Researcher: How does a small protein cover exposed leucines and aromatic rings while also satisfying the polar groups around them? That is the problem at this largely helical site on the kinetochore protein Spc24 from Rhizopus.

The target sequence is: MSEEEDKRFADLPQVEQLLEDFKALKILKEIEETQRNIDHEMQEYEQRHVEQLQSSQSELERLKAKEANVIEEYKIMLERDKQTKLGNESMEENIQQLDVQIAELQREKESLMKQVQALREEEFSPTNIPSTELTLALFEGLGVKPVMEDGQVKKLILETQDKSNSCIFDVTERSASYNTSFIWKFLAKGLDE

The starting minibinder, 63 residues long, is: SMEKNIRAFRERVTKTGKIFHKNGVSDEYLRDATLRIIAVLLPEMSEEESAALADEIMRLVRS

The two are predicted to dock like this:
């Protein structure tokens, strides 16, 4: 019994030292494991943040591209609007010039139509007589008919109003005053007063 | 006398002028023709007297 107890007790200091060493090693292992867990969590945290930054950068680039496209479309629309306004102003000026021309042509047309109508009324009227023919007809109504020789009036046929008397009178032989007196003296022969 | 001649002129030219007026001869043409024959047959008349006679004849022609 004592040898086995002594053998047991001979081992006690060595067992206690191993227990103290084991406690120290256990604490160091716990520290190492905790440190590895912290490092792993930090790595995961960093990886998630890097991925979030990359995702946010990708979204930012997408939004920048969309903004650039909208700005470009807006610039194209502004230029198109400017060209349309300039084109409309040019067309308005042309319309005004054409309206002036139309008004001038309408006035000219109306003037020409009035002239044509006046000429047609002269031409188609049985009374559209040359001024000279009308004058001769009035002379004949008085009883004075000129006789043309070589395009000149050299003689008159005088007739009383009742046509009972006539004569041929040469207007080239005497003065205008004498001719006029003779004409009235002859024409008066048929007058009661 | 000149007064007798003017009366005969007025009467005869009015008679002829009515015929032309009925046939649609313009008053302006008839008046102008009347003035021409006044100048030939009544040369002693002034321009004013001739215009007055022509106007009287035109009035009678239209009556």
């Amino acid at each position: 019994m004592s040898e086995e107890e002594d053998k047991r007790f001979a081992d006690l200091p060595q067992v206690e030292q191993l227990l103290e060493d084991f406690k120290a090693l256990k604490i160091l292992k716990e520290i190492e494991e905790t440190q590895r867990n912290i490092d792993h969590e930090m790595q995961e945290y960093e990886q998630r943040h890097v991925e979030q930054l990359q995702s946010s950068q990708s979204e930012l680039e997408r939004l920048k591209a969309k903004e650039a496209n909208v700005i470009e479309e807006y610039k194209i629309m502004l230029e198109r609007d400017k060209q349309t306004k300039l084109g409309n102003e040019s067309m308005e000026e042309n319309i005004q010039q054409l309206d002036v021309q139309i008004a001038e042509l309408q006035r000219e047309k109306e003037s020409l139509m009035k002239q044509v109508q006046a000429l047609r009324e002269e031409e188609f009227s049985p009374t559209n007589i040359p001024s000279t023919e009308l004058t001769l007809a009035l002379f004949e109504g008085l009883g004075v008919k000129p006789v043309m020789e070589d395009g000149q009036v050299k003689k008159l046929i005088l007739e009383t109003q009742d046509k009972s008397n006539s004569c041929i009178f040469d207007v080239t032989e005497r003065s205008a005053s004498y001719n006029t007196s003779f004409i009235w003296k002859f024409l008066a022969k048929g007058l009661d007063e | 006398s000149m007064e007798k001649n003017i009366r005969a002129f007025r009467e005869r030219v009015t008679k002829t002028g009515k015929i032309f007026h009925k046939n649609g001869v313009s008053d302006e043409y008839l008046r102008d023709a009347t003035l021409r024959i006044i100048a030939v047959l009544l040369p002693e008349m002034s321009e004013e007297e001739s215009a007055a006679l022509a106007d009287e004849i035109m009035r009678l022609v239209r009556s």

Modeller: Every structure and every effect on binding discussed here is computed, not measured.

Researcher: The starting design serves as the running best. Its Val13, in helix 1, rests against the target's Leu142. What does V13W do?

Modeller: It is predicted to diminish binding sharply. No reliable bound arrangement emerges, so there are no new contacts to describe. The indole ring is probably too large for the space valine occupies. Val13 stays.

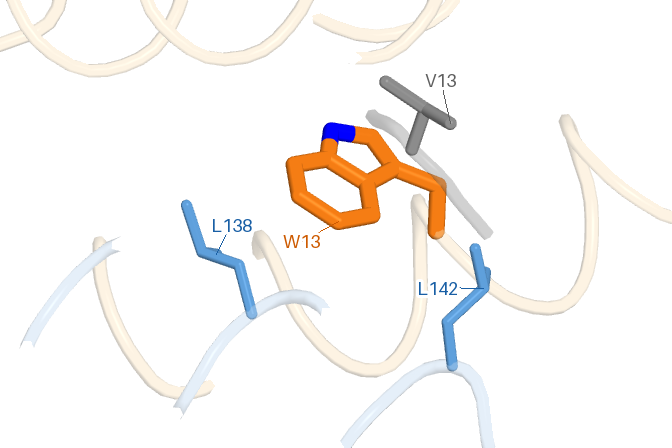
V13W, with the old side chain in gray, the new one in orange, and target residues Leu138 and Leu142 in blue. Here and below, any dashes link polar atoms that lie close in one sampled model; the text follows the consensus of the predictions, so the two can differ.

Researcher: Arg36, in the binder's helix 2, hydrogen-bonds to the target's Ser131 and Thr135. What about R36L?

Modeller: Predicted binding is essentially unchanged, and the swap is not carried forward. Leucine loses the hydrogen bonds and only grazes Thr135. Those bonds may bring little net gain, since water can also satisfy hydroxyl groups.

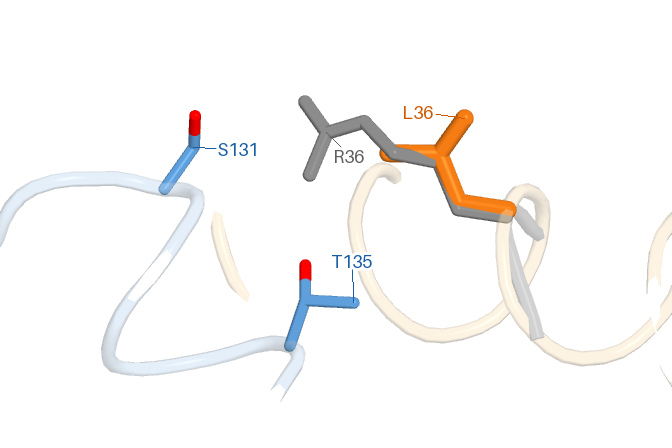
R36L beside target residues Ser131 and Thr135.

Researcher: One variant pairs T16N with L42F. In the binder, Thr16 of helix 1 touches the target's Leu138, and loop residue Leu42 touches its Trp184. How does the pair fare?

Modeller: The modelled interaction gets much weaker, so neither swap is kept. The binder cannot be placed with confidence. Asparagine lacks threonine's methyl group and phenylalanine is bulkier than leucine, so either could disturb the fit, but this variant cannot separate them.

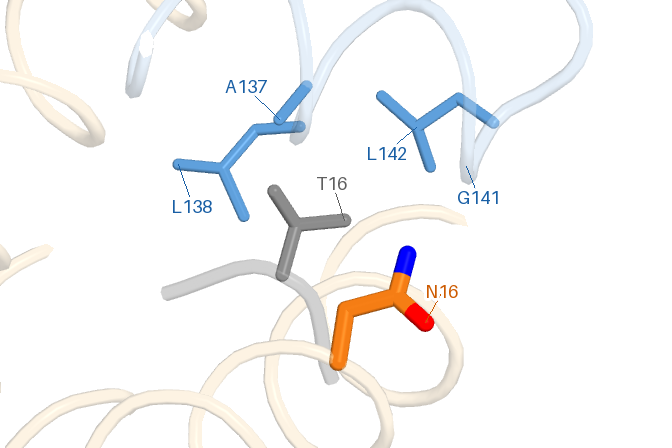
T16N near target residues Ala137, Leu138, Gly141 and Leu142.

Researcher: Arg12 in binder helix 1 lies against the target's Leu142 and Gln161, hydrogen-bonding to Gln161 and to the Leu142 backbone. What happens with R12N?

Modeller: Binding is predicted to diminish, and Arg12 remains. The bound geometry becomes uncertain. Asparagine can form hydrogen bonds, but it is probably too short to reach the same partners or replace the packing of arginine's long chain.

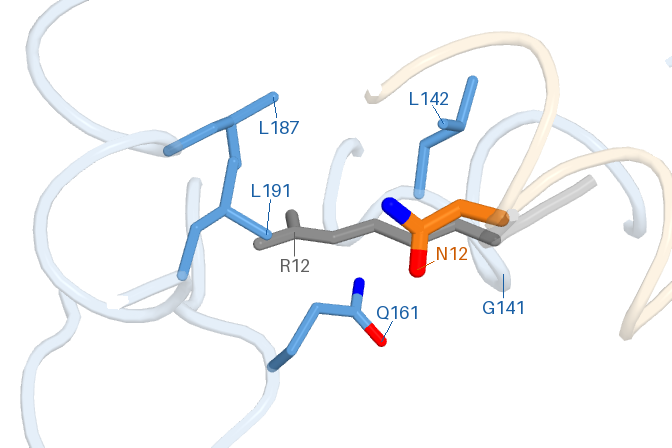
R12N with target residues including Leu142, Gln161 and Leu187.

Researcher: Tyr29 in binder helix 2 just brushes the target's Ile129 and Leu134. And Y29K?

Modeller: That swap is predicted to boost binding, and it joins the running best. Lys29 hydrogen-bonds to the backbone of Ile129, in a target loop, although the binder's Arg12 loses its bond to the Leu142 backbone. A flexible chain ending in an amine plausibly reaches a backbone carbonyl more easily than a rigid ring does.

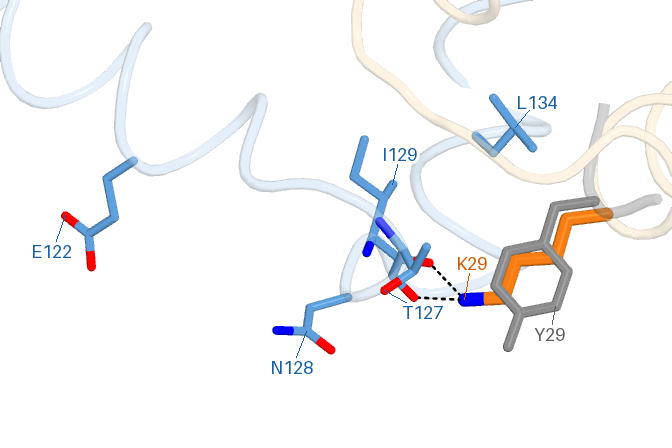
Y29K with target residues including Thr127, Asn128, Ile129 and Leu134.

Researcher: What does L42F do alone, where the binder's loop leucine meets the target's Trp184?

Modeller: The modelled interaction gets weaker, so leucine stays. Phe42 still touches Trp184, but the binder's Leu41 loses contact with target Ile183, and its Arg36 loses the bond to target Thr135. The rigid ring may shift how the binder sits. The larger drop for the earlier pair suggests that T16N also hurt, though the backgrounds differ.

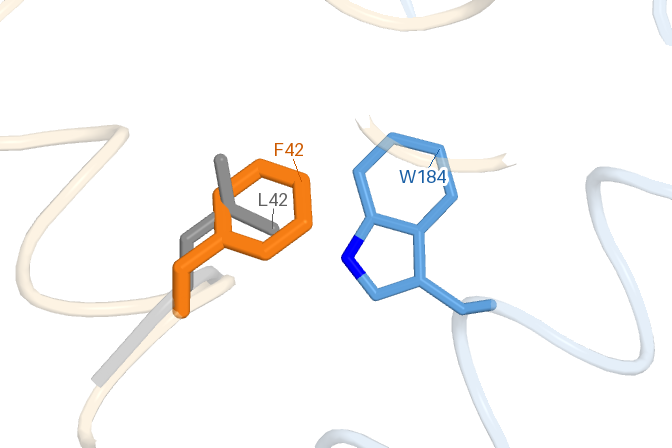
L42F next to target residue Trp184.

Researcher: Back to the binder's Arg36, bonded to target Ser131 and Thr135. How does R36K compare?

Modeller: It comes out about level in the predictions, and arginine is retained. Lysine keeps only the Ser131 bond, while the binder's Lys4 loses contact with target Glu193. Together with R36L, this suggests that neither the charge nor the bonds at position 36 matter much.

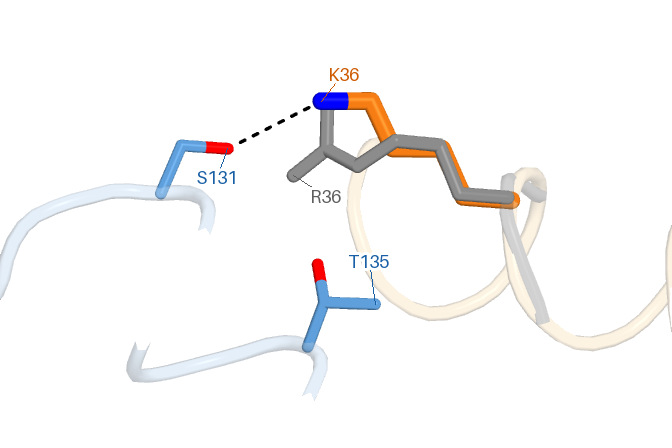
R36K alongside target residues Ser131 and Thr135.

Researcher: Ile37 in binder helix 2 nestles against the target's Leu138 and Phe139. What follows from I37H?

Modeller: A large loss of predicted binding, with no dependable model of the complex. A polar, flat imidazole is likely a poor match for these greasy neighbors, whose side chains offer its nitrogens no hydrogen-bond partner. The swap is dropped.

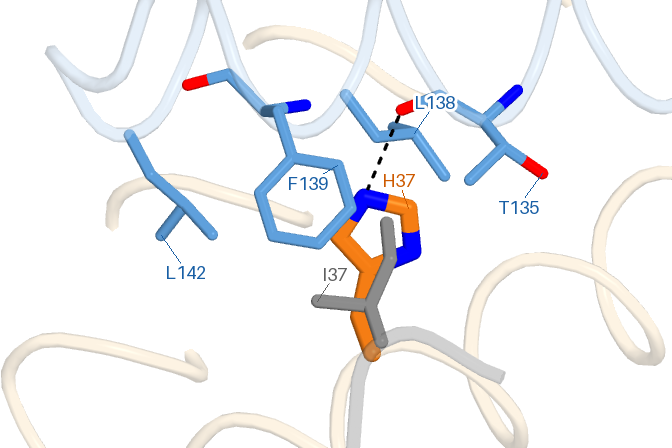
I37H among target residues Thr135, Leu138, Phe139 and Leu142.

Researcher: Another variant combines K4R and I37V. Lys4 in binder helix 1 touches the target's Leu191 and Glu193, while Ile37 meets target Leu138 and Phe139. What is the result?

Modeller: The modelled interaction gets stronger, and both swaps enter the running best. Each new residue keeps its predecessor's partners, so the contacts do not explain the gain. Arginine might suit the acidic Glu193, or valine might fit more comfortably, but neither can be credited alone.

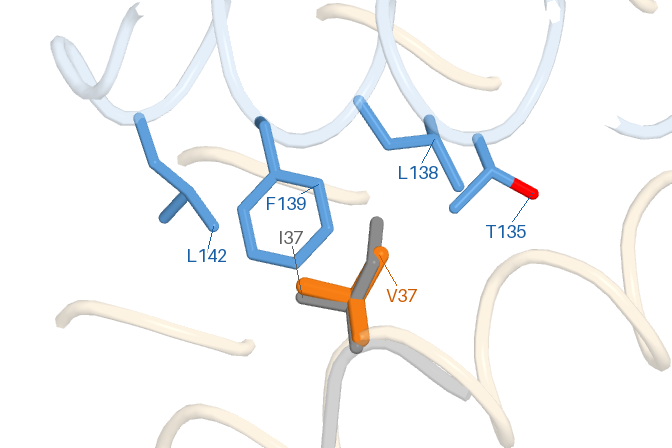
I37V among target residues Thr135, Leu138, Phe139 and Leu142.

Researcher: Asn23 in binder helix 1 makes only glancing contact with the target's Pro126. Does N23R matter?

Modeller: Predicted binding hardly moves, so Asn23 stays. Arginine lies against the target's Phe124, but any benefit may be offset by the cost of restraining a long side chain.

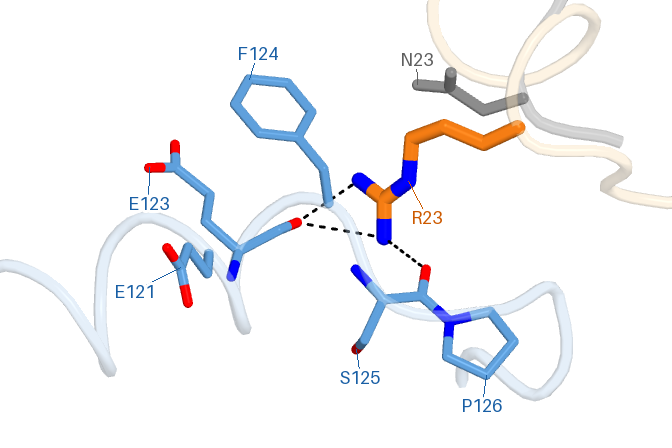
N23R near target residues including Glu123, Phe124 and Pro126.

Researcher: Ala8, also in binder helix 1, touches the target's Leu191. What about A8I?

Modeller: Isoleucine is predicted to boost binding and is carried forward. It keeps Leu191 and reaches the target's Trp184 and Ala188, while the binder's Arg4 also gains contact with Ala188. The larger hydrophobic side chain probably fills space that alanine leaves open.

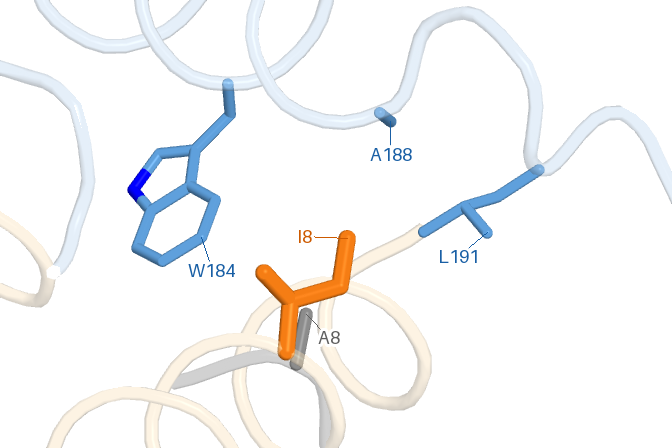
A8I facing target residues Trp184, Ala188 and Leu191.

Researcher: The binder's Val37 now sits against target Leu138 and Phe139. How does V37Y fare?

Modeller: The modelled interaction gets far weaker, and valine remains. No trustworthy placement is found. Like histidine, tyrosine brings a ring and a polar group to a spot that seems to suit compact aliphatic side chains.

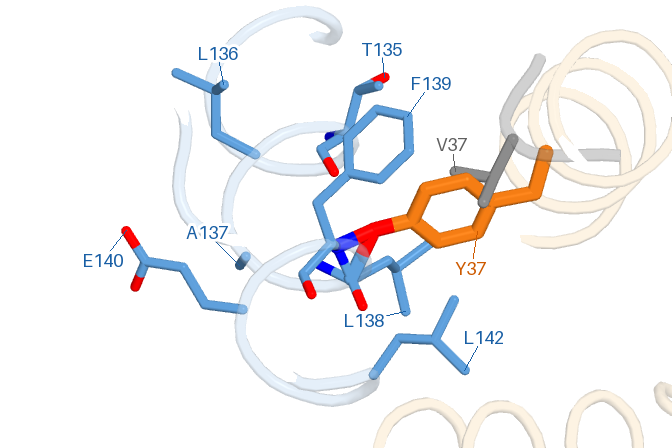
V37Y with target residues including Thr135, Leu138, Phe139 and Leu142.

Researcher: And L42M, at the binder's loop contact with target Trp184?

Modeller: There is no appreciable change in predicted binding, so the running best keeps leucine. Methionine maintains the Trp184 contact. Its flexible chain can presumably settle where leucine does more readily than phenylalanine can.

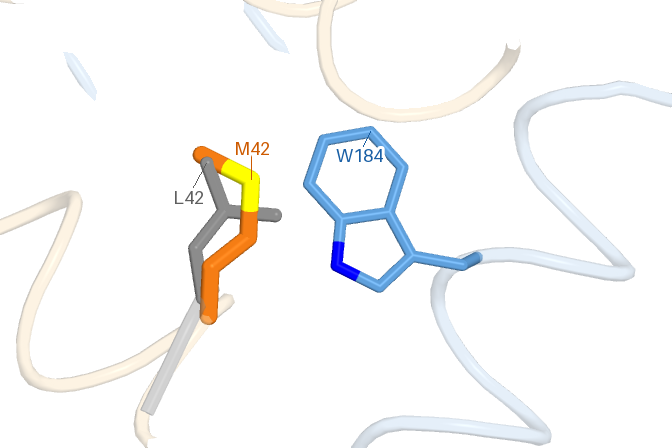
L42M next to target residue Trp184.

Researcher: The binder's loop residue Val25 now touches target Ile129, and its Ala33 in helix 2 touches target Leu134. What do V25F and A33Y do together?

Modeller: They are predicted to diminish binding greatly, and both are set aside. Both rings contact Leu134, but the binder's Phe20 and Lys29 lose their hold on Ile129, and its Arg36 loses the bond to target Ser131. The added bulk may push the binder off the target loop, though either swap could be responsible.

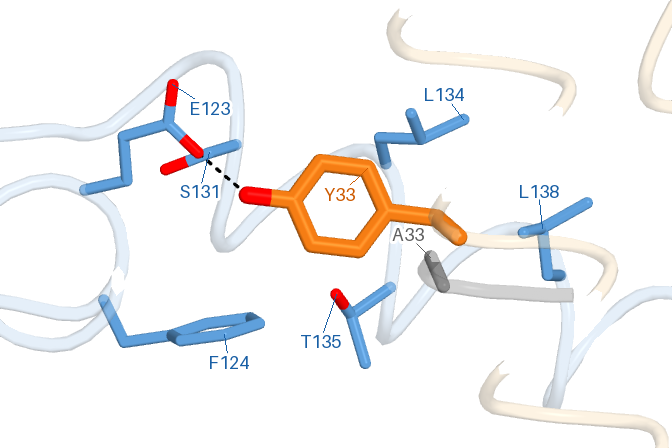
A33Y with target residues including Ser131, Leu134, Thr135 and Leu138.

Researcher: Ser50 in binder helix 3 has no lasting contact with the target. What does S50A do?

Modeller: The modelled interaction stays about as strong, and the swap is not kept. Alanine does not engage the target either, which probably explains the indifference.

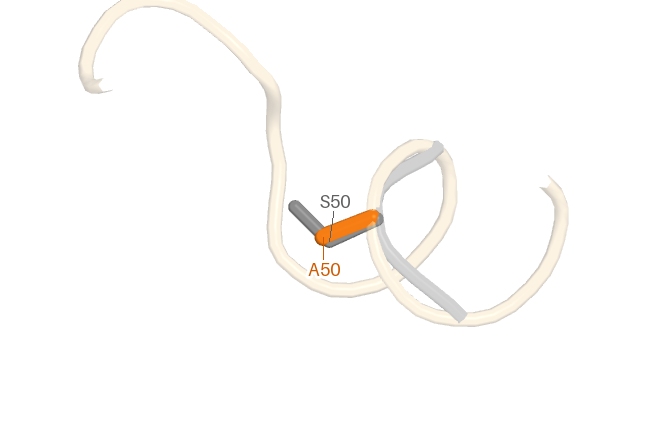
S50A, with no target residue close enough to be drawn.

Researcher: Which design is best overall?

Modeller: The one carrying K4R, A8I, Y29K and I37V, which is predicted to bind far more strongly than the start, with a confidently modelled interface.

Its sequence is: SMERNIRIFRERVTKTGKIFHKNGVSDEKLRDATLRVIAVLLPEMSEEESAALADEIMRLVRS

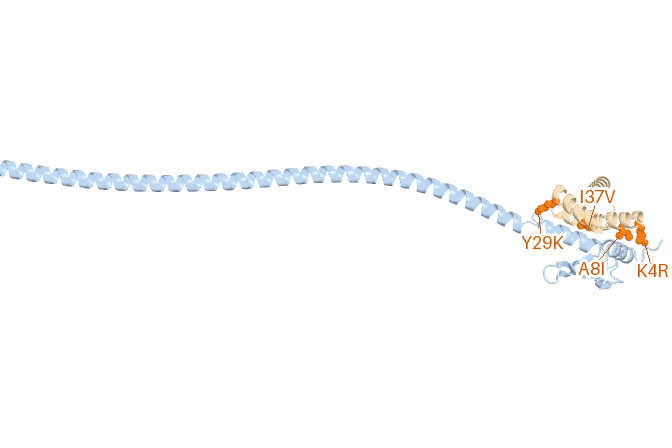
The whole final complex, with the target in pale blue, the binder in pale orange, and side chains that differ from the start as orange spheres.

Researcher: So what does this target want from a binder?

Modeller: The predictions favor a closely fitted hydrophobic face. The binder's Ile8, Phe9, Leu41 and Leu42 gather around target Trp184. Its Val13, Val37 and Val40 cover the patch formed by target Leu138, Phe139 and Leu142, and its Phe20, Leu30 and Ala33 meet target Leu134. Several of these roles rest on modelled contacts alone.

Size preferences are local. In the binder, position 8 favors isoleucine over alanine, 13 and 37 suit compact aliphatic residues, and 42 accepts leucine or methionine. Long hydrogen-bond donors that reach the target backbone, Arg12 and Lys29, are also favored, whereas the swaps at 23, 36 and 50 make little difference. The predictions argue against shortening Arg12 to asparagine, placing rings at 13, 37 or 42, and adding aromatic bulk at 25 and 33 together.